# A nanobody against the Hyalangium acyl carrier protein

The site on this acyl carrier protein from Hyalangium poses a problem of mixed chemistry. Its largely helical surface sets aliphatic and aromatic side chains among acidic and other polar ones. A binder has to cover the greasy parts while accommodating groups that are otherwise content in water.

Target sequence: MHRLEPAPRRGPALDRDELVAWMQDAIREIRLDLSREQVEEEASLVHDLGFDSLALEGLMARVKARFPSVDLTPWYMRAAQHGQDSLATLVDFLLQMDARNPPREGDET

Starting nanobody (VHH): QVQLVESGGGLVQAGGSLRLSCAASGSISNIIVMGWYRQAPGKQRELVAAITFLGSTTYADSVKGRFTISRDNAKNTVYLQMNSLKPGDTAVYYCNLIGIRRGRWEAYWGQGTQVTVSS

Folding the sequences together gives this model.
Amino acid sequence: MHRLEPAPRRGPALDRDELVAWMQDAIREIRLDLSREQVEEEASLVHDLGFDSLALEGLMARVKARFPSVDLTPWYMRAAQHGQDSLATLVDFLLQMDARNPPREGDET
Amino acid sequence: QVQLVESGGGLVQAGGSLRLSCAASGSISNIIVMGWYRQAPGKQRELVAAITFLGSTTYADSVKGRFTISRDNAKNTVYLQMNSLKPGDTAVYYCNLIGIRRGRWEAYWGQGTQVTVSS
Repeated sequence: MHRLEPAPRRGPALDRDELVAWMQDAIREIRLDLSREQVEEEASLVHDLGFDSLALEGLMARVKARFPSVDLTPWYMRAAQHGQDSLATLVDFLLQMDARNPPREGDET
Repeated sequence: QVQLVESGGGLVQAGGSLRLSCAASGSISNIIVMGWYRQAPGKQRELVAAITFLGSTTYADSVKGRFTISRDNAKNTVYLQMNSLKPGDTAVYYCNLIGIRRGRWEAYWGQGTQVTVSS
């Protein structure tokens, strides 16, 4: 009996630490006034970092450029309903969406 | 504090068209997204289309090419033009608004409008 799954492949197309770092860089490029210490994983984009609609759209445009098929509406709904709008929630959302839409045949190299 | 009023639903034959409207009123500021969800009997509510403050749009795969979402920011109103309707589009359509006010998220839903597509 067994481990039904082999040791997990590290990083299908995405590595969480890389995606966090990329997102932190994107946030600071949009909000040049923010220090690196302010852009921590668990900081709320709206409440802690003061993102307004324009800043958020700018960030999401970069997300859509990297993930062209992503549907961000569920993330917006969770953020609005539960207040979970940190960088970490967006990263984890993107990781979950990528896992649901795997490469076409699983023959990624 | 915010009211969403949907209109434009009704009965239409397959292949026909309808245009839904959703007007937001009340204490609205910094709208991020307005959109449409639908729910058929026995099914979960699903996204149909959404449009952001800056005009980016999202569509369910099942409606791409047939439905068009648009907005009038001066009236805080979003529209859904539904063409080439199919019986599978029959559902209650709900308007949704997501916004930010004073450093907080807000989410509101309309009461729904019935769309029935007869074959």

All structures and binding outcomes here are computed, and none is measured. Numbering runs sequentially along each chain, with no antibody scheme. A script chooses the replacements and applies them to the incumbent, the best design so far. Replacements are always in the binder.

## 1. Positions 28 and 56

The candidate carries I to V at position 28 in CDR1 and S to T at position 56 in CDR2. Neither old residue touches the target consistently. As a result of the pair, predicted affinity is neither gained nor lost, and the starting design stays. Binder V28 remains uninvolved and T56 only grazes target K64, so these conservative changes probably have little to act on.

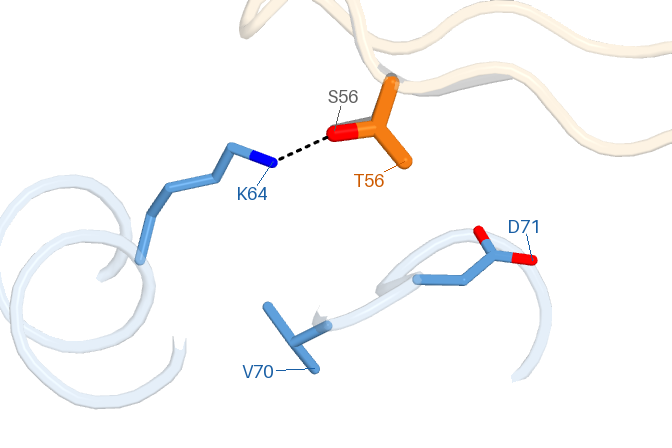
S to T at position 56 near target K64, V70 and D71, with the old binder overlaid on the new pose, the old side chain gray, the new one orange and target residues blue. Only one of the repeated predictions is pictured each time, with dashes for its possible hydrogen bonds; the text follows the consensus of the predictions, so the two can differ.

## 2. Position 33

The replacement is V to L at position 33 in CDR1, where valine rests against target Y76. It leaves the predicted hold on the target tighter, and the candidate becomes the incumbent. Leucine meets the same tyrosine, and its longer reach plausibly gives a snugger fit against the ring.

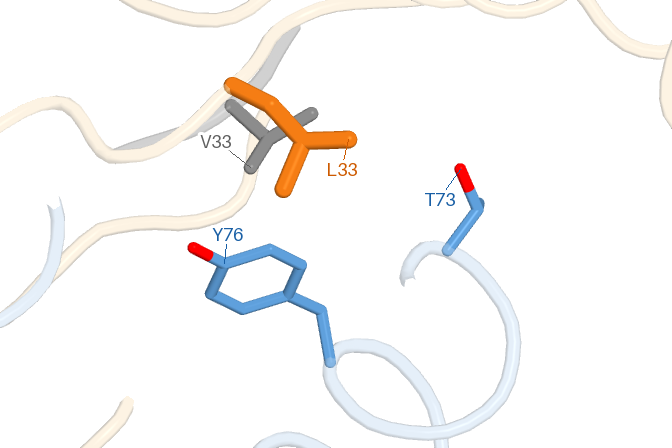
V to L at position 33, with target T73 and Y76.

## 3. Position 98

The replacement is I to L at position 98 in CDR3, where isoleucine covers target Y76, M77 and A80. After it, predicted affinity is about the same, and the incumbent stands. Leucine keeps all these partners, suggesting that the patch accepts either branching pattern at this size.

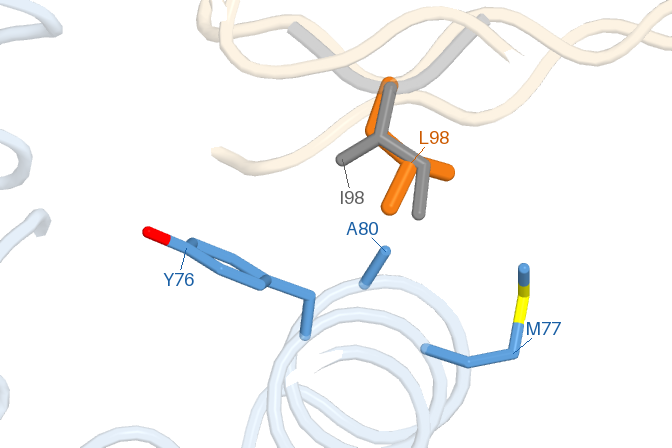
I to L at position 98, with target Y76, M77 and A80.

## 4. Positions 32 and 33

CDR1 takes I to H at position 32 and L to A at position 33. The isoleucine lies against target S53, L56 and Y76, and the leucine against Y76. With this variant, the binder is predicted to bind far more loosely, so it is dropped.

Binder H32 hydrogen-bonds to target S53 and touches L56, E57 and Y76, but A33 loses contact. Binder T58 gains contacts, while binder L54 loses its backbone hydrogen bond to target E57 and binder W105 leaves target W75. Thinner nonpolar cover around Y76 is a likely cause, though neither replacement is isolated.

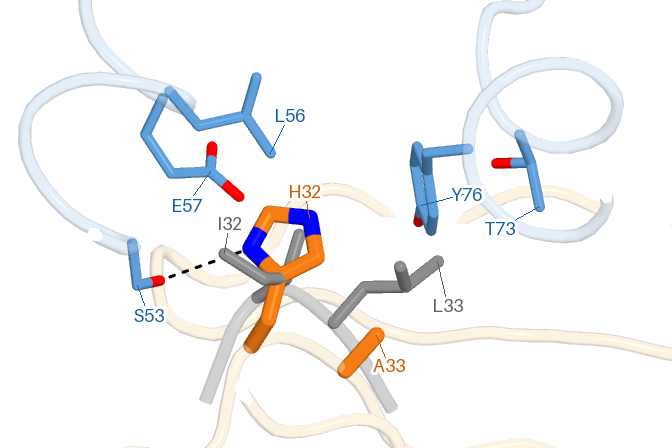
I to H at position 32 and L to A at position 33, with target S53, L56, E57, T73 and Y76.

## 5. Positions 96 and 100

CDR3 takes N to E at position 96 and I to E at position 100, whose old residues graze target M77 and lean on target V46, respectively. As a result, much predicted affinity is lost, and the incumbent stays. Binder E96 makes no lasting contact, E100 still meets V46, and the backbone bond from binder L54 to target E57 disappears. Carboxylates are costly to remove from water, and these nonpolar neighbors probably offer little in return.

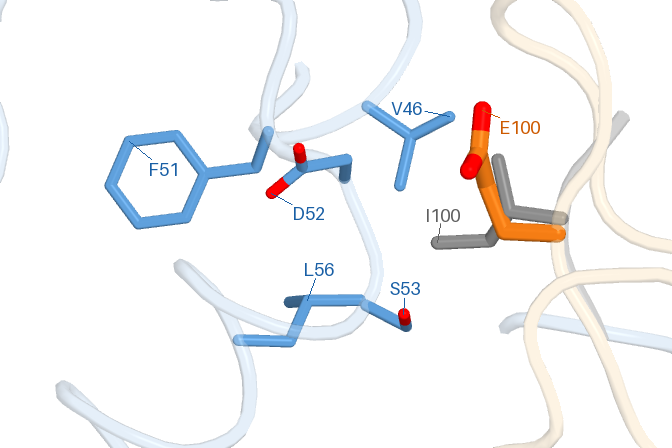
I to E at position 100, with target V46, F51, D52, S53 and L56.

## 6. Positions 30, 98 and 107

This candidate combines N to D at position 30 in CDR1 with I to L at position 98 and A to E at position 107 in CDR3. The asparagine brushes target S53, the isoleucine covers Y76, M77 and A80, and the alanine brushes A80. The combination leaves the predicted hold tighter, and all three replacements carry forward.

Binder D30 hydrogen-bonds to both the side chain and backbone of target S53, despite the like charge of target D52 nearby. Binder E107 lies against target Q81 and hydrogen-bonds to it. Since L98 keeps the same partners and is neutral alone, the new polar contacts are the likelier source of the gain.

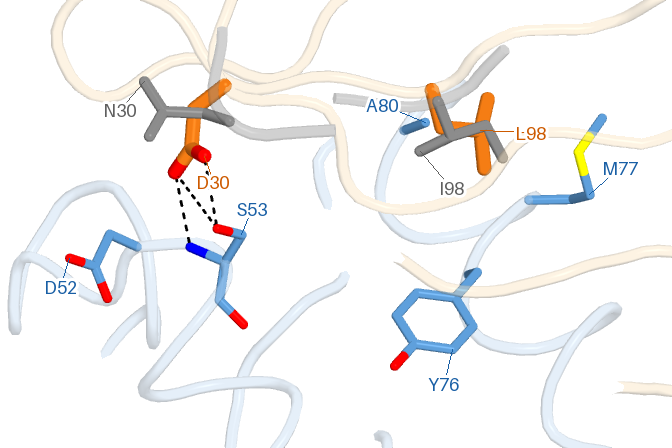
I to L at position 98 and N to D at position 30, with target D52, S53, Y76, M77 and A80.

## 7. Position 107

The replacement is E to G at position 107, where glutamate contacts and hydrogen-bonds to target Q81. After it, predicted affinity is lower, and the glutamate stays. Glycine has no side chain to reach the target, and binder D30 also moves away from target D52. The lost Q81 contact is the simplest explanation, though a floppier backbone could contribute.

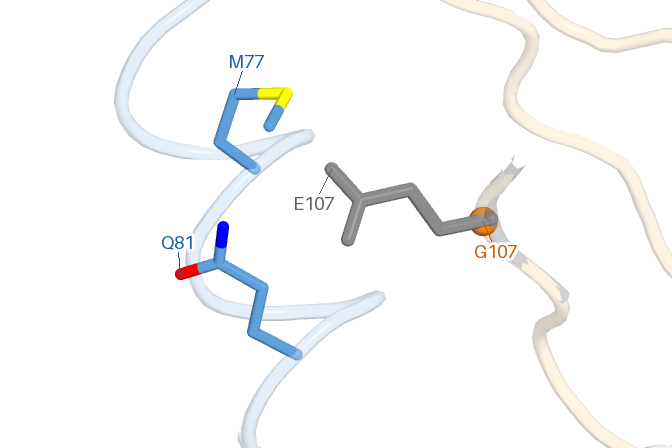
E to G at position 107, with target M77 and Q81.

## 8. Position 52

The replacement is T to A at position 52 in CDR2, where threonine touches and hydrogen-bonds to target E57. With this variant, the binder is expected to bind about as before, and the incumbent stands. Alanine only skims E57. The hydroxyl's bond seems to add little, perhaps because water serves the glutamate equally well.

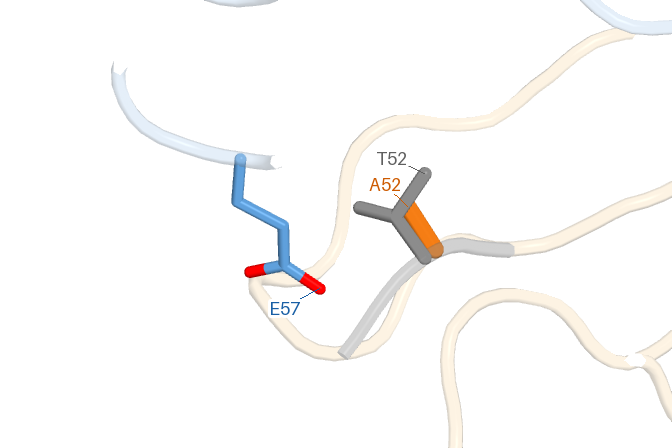
T to A at position 52, with target E57.

## 9. Positions 96 and 98

The candidate carries N to I at position 96 and L to W at position 98. The asparagine grazes target M77, and the leucine spans Y76, M77 and A80. As a result of the pair, predicted affinity is largely lost relative to the incumbent, which stays. Binder I96 finds no partner, W98 retains only A80, and binder S56 loses a hydrogen bond to target K64. The indole may be too bulky for the leucine's space, although I96 could share responsibility.

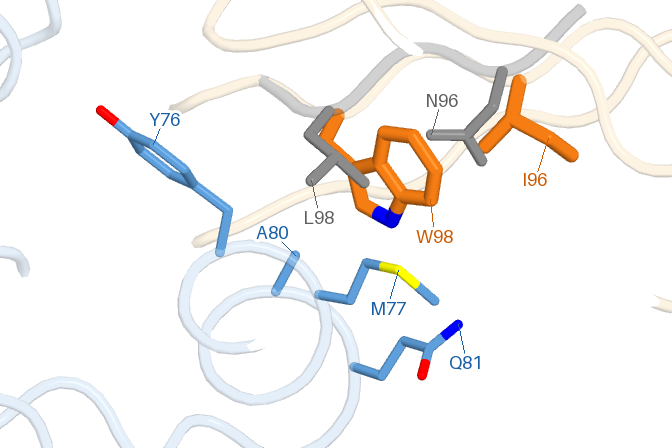
L to W at position 98 and N to I at position 96, with target Y76, M77, A80 and Q81.

## 10. Positions 54, 98 and 104

The replacements are L to I at position 54 in CDR2, L to M at position 98 and R to P at position 104 in CDR3. Binder L54 touches target E57 and bonds to it through the backbone, L98 spans Y76, M77 and A80, and R104 skims V46. The set leaves the predicted hold far looser and is discarded.

Binder I54 touches E57 without the backbone bond, M98 lets go of Y76, and P104 still skims V46. Either lost contact could matter, as could proline's constraint on the loop.

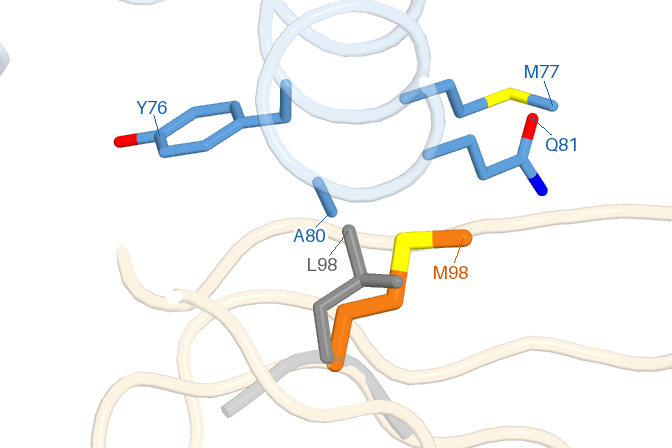
L to M at position 98, with target Y76, M77, A80 and Q81.

## 11. Positions 33 and 52

The candidate carries L to M at position 33 and T to I at position 52, whose old residues meet target Y76 and E57, respectively. After these replacements, predicted affinity is lower, and the incumbent stays. Binder M33 reaches target T73 as well as Y76, while I52 trades E57 for Y76. The threonine's hydrogen bond is dispensable in candidate 8, so crowding at the tyrosine or a poorer methionine fit seems more likely.

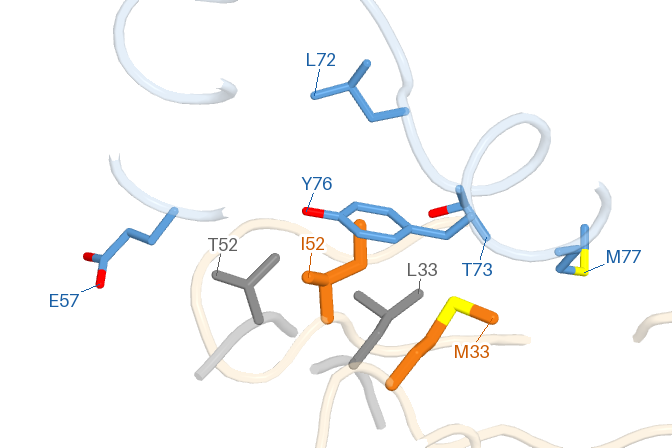
L to M at position 33 and T to I at position 52, with target E57, L72, T73, Y76 and M77.

## 12. Position 98

The replacement is L to S at position 98, where leucine covers target Y76, M77 and A80. With this variant, the binder is predicted to bind more loosely, so leucine stays. Serine merely brushes A80. Binder L33, T52 and F53 pick up contacts, but D30 loses its bond to the target S53 backbone and I32 leaves target L56. A small polar residue apparently underfills the patch, and the interface rearranges without making up the difference.

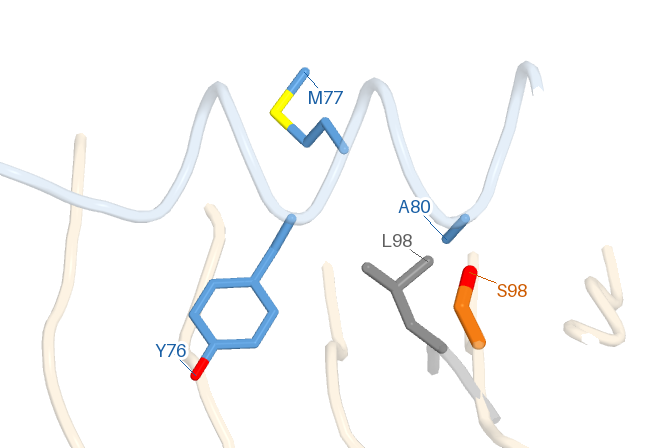
L to S at position 98, with target Y76, M77 and A80.

## 13. Positions 54 and 100

The replacements are L to W at position 54 and I to L at position 100. The leucine touches target E57 and bonds to it through the backbone, while the isoleucine leans on target V46. As a result, predicted affinity is lost, and the incumbent stays.

Binder W54 touches E57 and Y76 without the backbone bond, and L100 reaches V46, D52 and S53. The nanobody sits differently: its L33 and T58 gain contacts, but its L47 leaves target T73 and its D30 loses the S53 backbone bond. The added contacts apparently do not repay the disturbance.

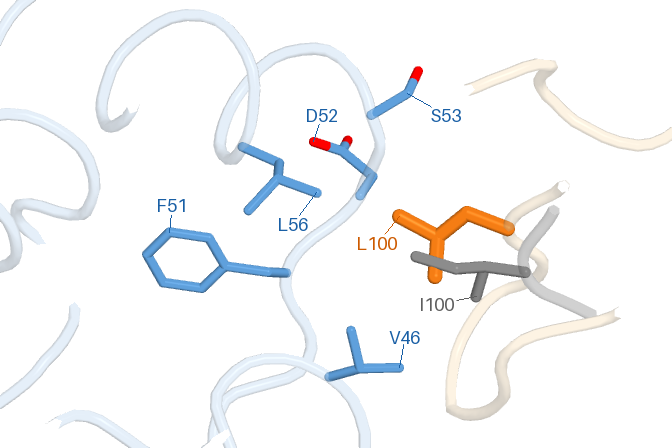
I to L at position 100, with target V46, F51, D52, S53 and L56.

## 14. Position 107

The replacement is E to Y at position 107, where glutamate hydrogen-bonds to target Q81. It leaves the predicted hold about as it was, and the glutamate is kept. Tyrosine lies against target A80 and Q81 without that bond. Set beside the glycine result, this suggests that reaching Q81 matters more than carrying a charge.

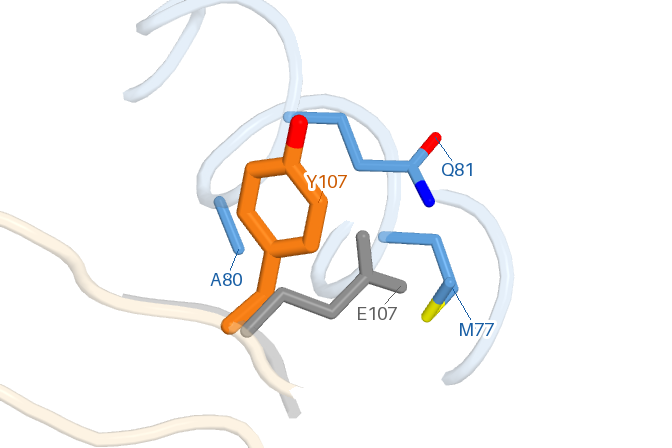
E to Y at position 107, with target M77, A80 and Q81.

## 15. Positions 32 and 103

The candidate carries I to V at position 32 and G to K at position 103 in CDR3. The isoleucine meets target S53, L56 and Y76, and the glycine skims V46 and H47. After the pair, predicted affinity is higher, and this becomes the incumbent.

Binder V32 keeps the same partners, while K103 adds only a light touch on target G50. The contacts do not explain the gain. An easier fit for valine or a positive charge near an acidic surface might, but neither is tested alone.

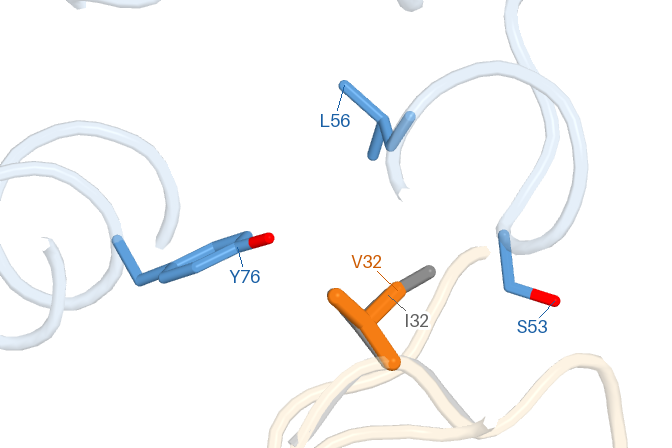
I to V at position 32, with target S53, L56 and Y76.

## 16. Positions 30, 104 and 105

The replacements are D to H at position 30, R to V at position 104 and W to I at position 105. Binder D30 bonds to target S53, and R104 skims V46. Binder W105, in CDR3, nestles among target V46, L56, W75, Y76, A79, A80 and D85, hydrogen-bonding to the last. With this variant, the binder is expected to bind more loosely, and the incumbent stays.

Binder I105 keeps only V46 and A80, H30 just brushes D52 and S53, and V104 still skims V46. Binder K103 settles against target H47. Isoleucine can supply neither the indole's breadth nor its NH, a likely cost, though the lost S53 bonds may also count.

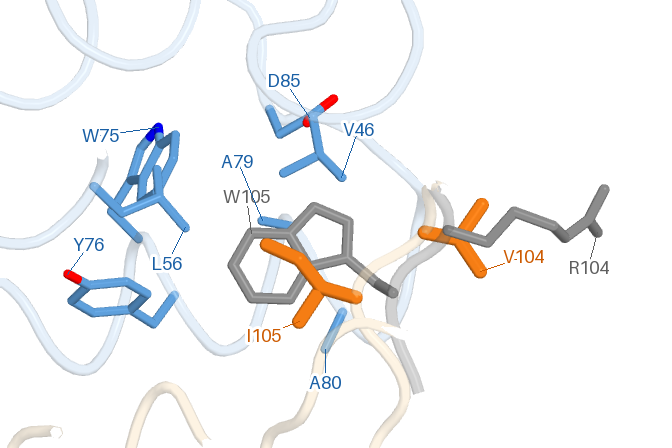
W to I at position 105 and R to V at position 104, with target V46, L56, W75, Y76, A79, A80 and D85.

## 17. Positions 56 and 104

The candidate carries S to T at position 56 and R to K at position 104. The serine now hydrogen-bonds to target K64, and the arginine skims V46. As a result of the pair, predicted affinity is neither gained nor lost, and the incumbent stands. Binder T56 grazes target E57 and K64 without the bond, and K104 behaves like the arginine. Both positions appear peripheral.

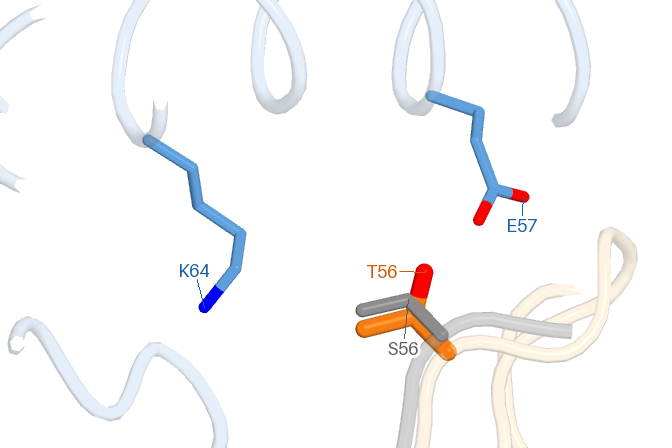
S to T at position 56, with target E57 and K64.

## 18. Positions 30, 98 and 100

The replacements are D to R at position 30, L to Y at position 98 and I to V at position 100. The aspartate bonds to target S53, the leucine spans Y76, M77 and A80, and the isoleucine meets V46 and D52. Together they leave the predicted hold far looser and are discarded.

Binder R30 bonds to S53 through its own backbone, and V100 keeps its partners. Binder Y98 abandons Y76 and M77, touching A80 and bonding to Q81. The nanobody repositions, with its V32 leaving target L56 and its Y37 and L47 changing partners. As in candidate 9, a large ring at position 98 may be the obstacle, but it is not isolated.

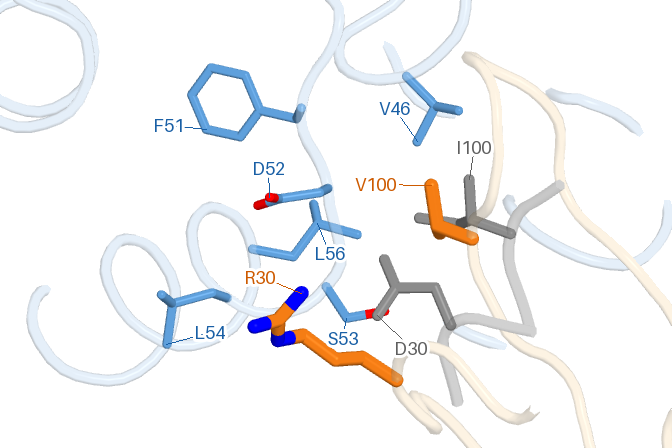
I to V at position 100 and D to R at position 30, with target V46, F51, D52, S53, L54 and L56.

## 19. Positions 33, 54 and 96

The replacements are L to V at position 33, L to P at position 54 and N to L at position 96. The old residues meet target Y76, E57 and M77, respectively, with binder L54 bonding through its backbone. After these replacements, predicted affinity is lower, and the incumbent stays.

Each new residue keeps its partner, but proline has no backbone NH and the E57 bond vanishes. Binder T52 also loses its E57 bond and W109 leaves target M77, while binder T58 and K103 gain contacts. Undoing the favorable leucine at position 33 probably contributes, and weaker attachment at E57 may too.

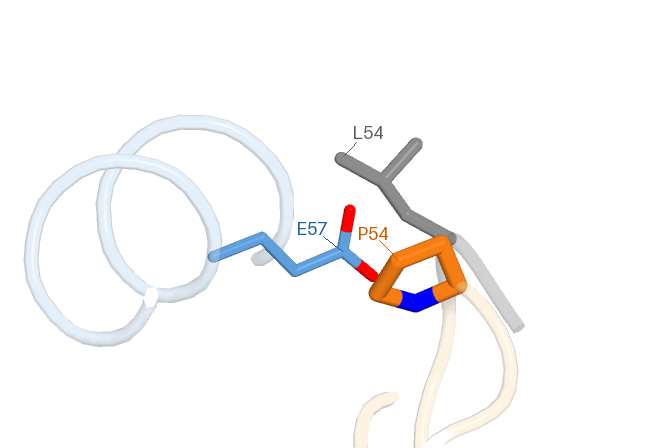
L to P at position 54, with target E57.

## The resulting design

Candidate 15 is the best overall, with a confidently modelled interface and predicted binding far better than the start. It differs from the starting nanobody at D30, V32, L33, L98, K103 and E107.

Final sequence: QVQLVESGGGLVQAGGSLRLSCAASGSISDIVLMGWYRQAPGKQRELVAAITFLGSTTYADSVKGRFTISRDNAKNTVYLQMNSLKPGDTAVYYCNLLGIRRKRWEEYWGQGTQVTVSS

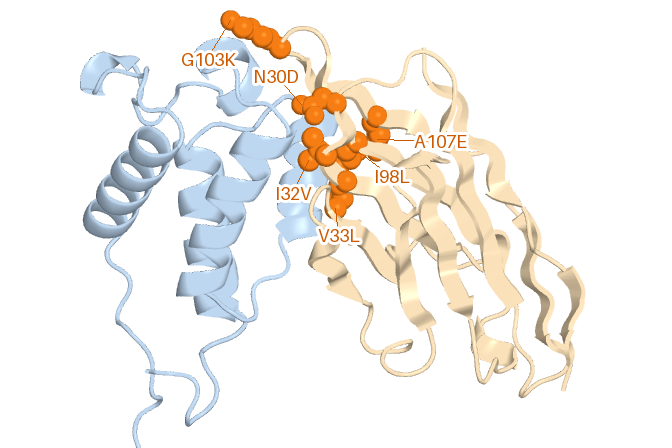
The whole final complex, with the target pale blue, the binder pale orange and side chains that differ from the start as orange spheres.

## What this target wants

The predictions favor close nonpolar cover of target Y76, M77 and A80. That means leucine at binder position 33, leucine or isoleucine at 98, and a compact aliphatic residue at 32. They favor keeping binder W105 in its broad site and I100 against target V46, though neither is replaced alone. Binder framework residues Y37 and W109 on target M77, and L47 on target T73, complete this surface but are never varied.

Around it, the favored designs have aspartate at binder position 30 bonding to target S53, a side chain at 107 long enough to reach target Q81, and binder L54 with its backbone bond to target E57. The side-chain hydrogen bonds from binder positions 52 and 56 appear optional, and the value of binder K103 is unresolved.

The predictions disfavor serine at binder position 98 and glycine at 107. On the weaker evidence of combined replacements, they also disfavor large rings or methionine at 98, glutamates at 96 and 100, and changes that break the backbone bond at 54. Extra contacts do not appear to help when they come at the expense of the existing fit.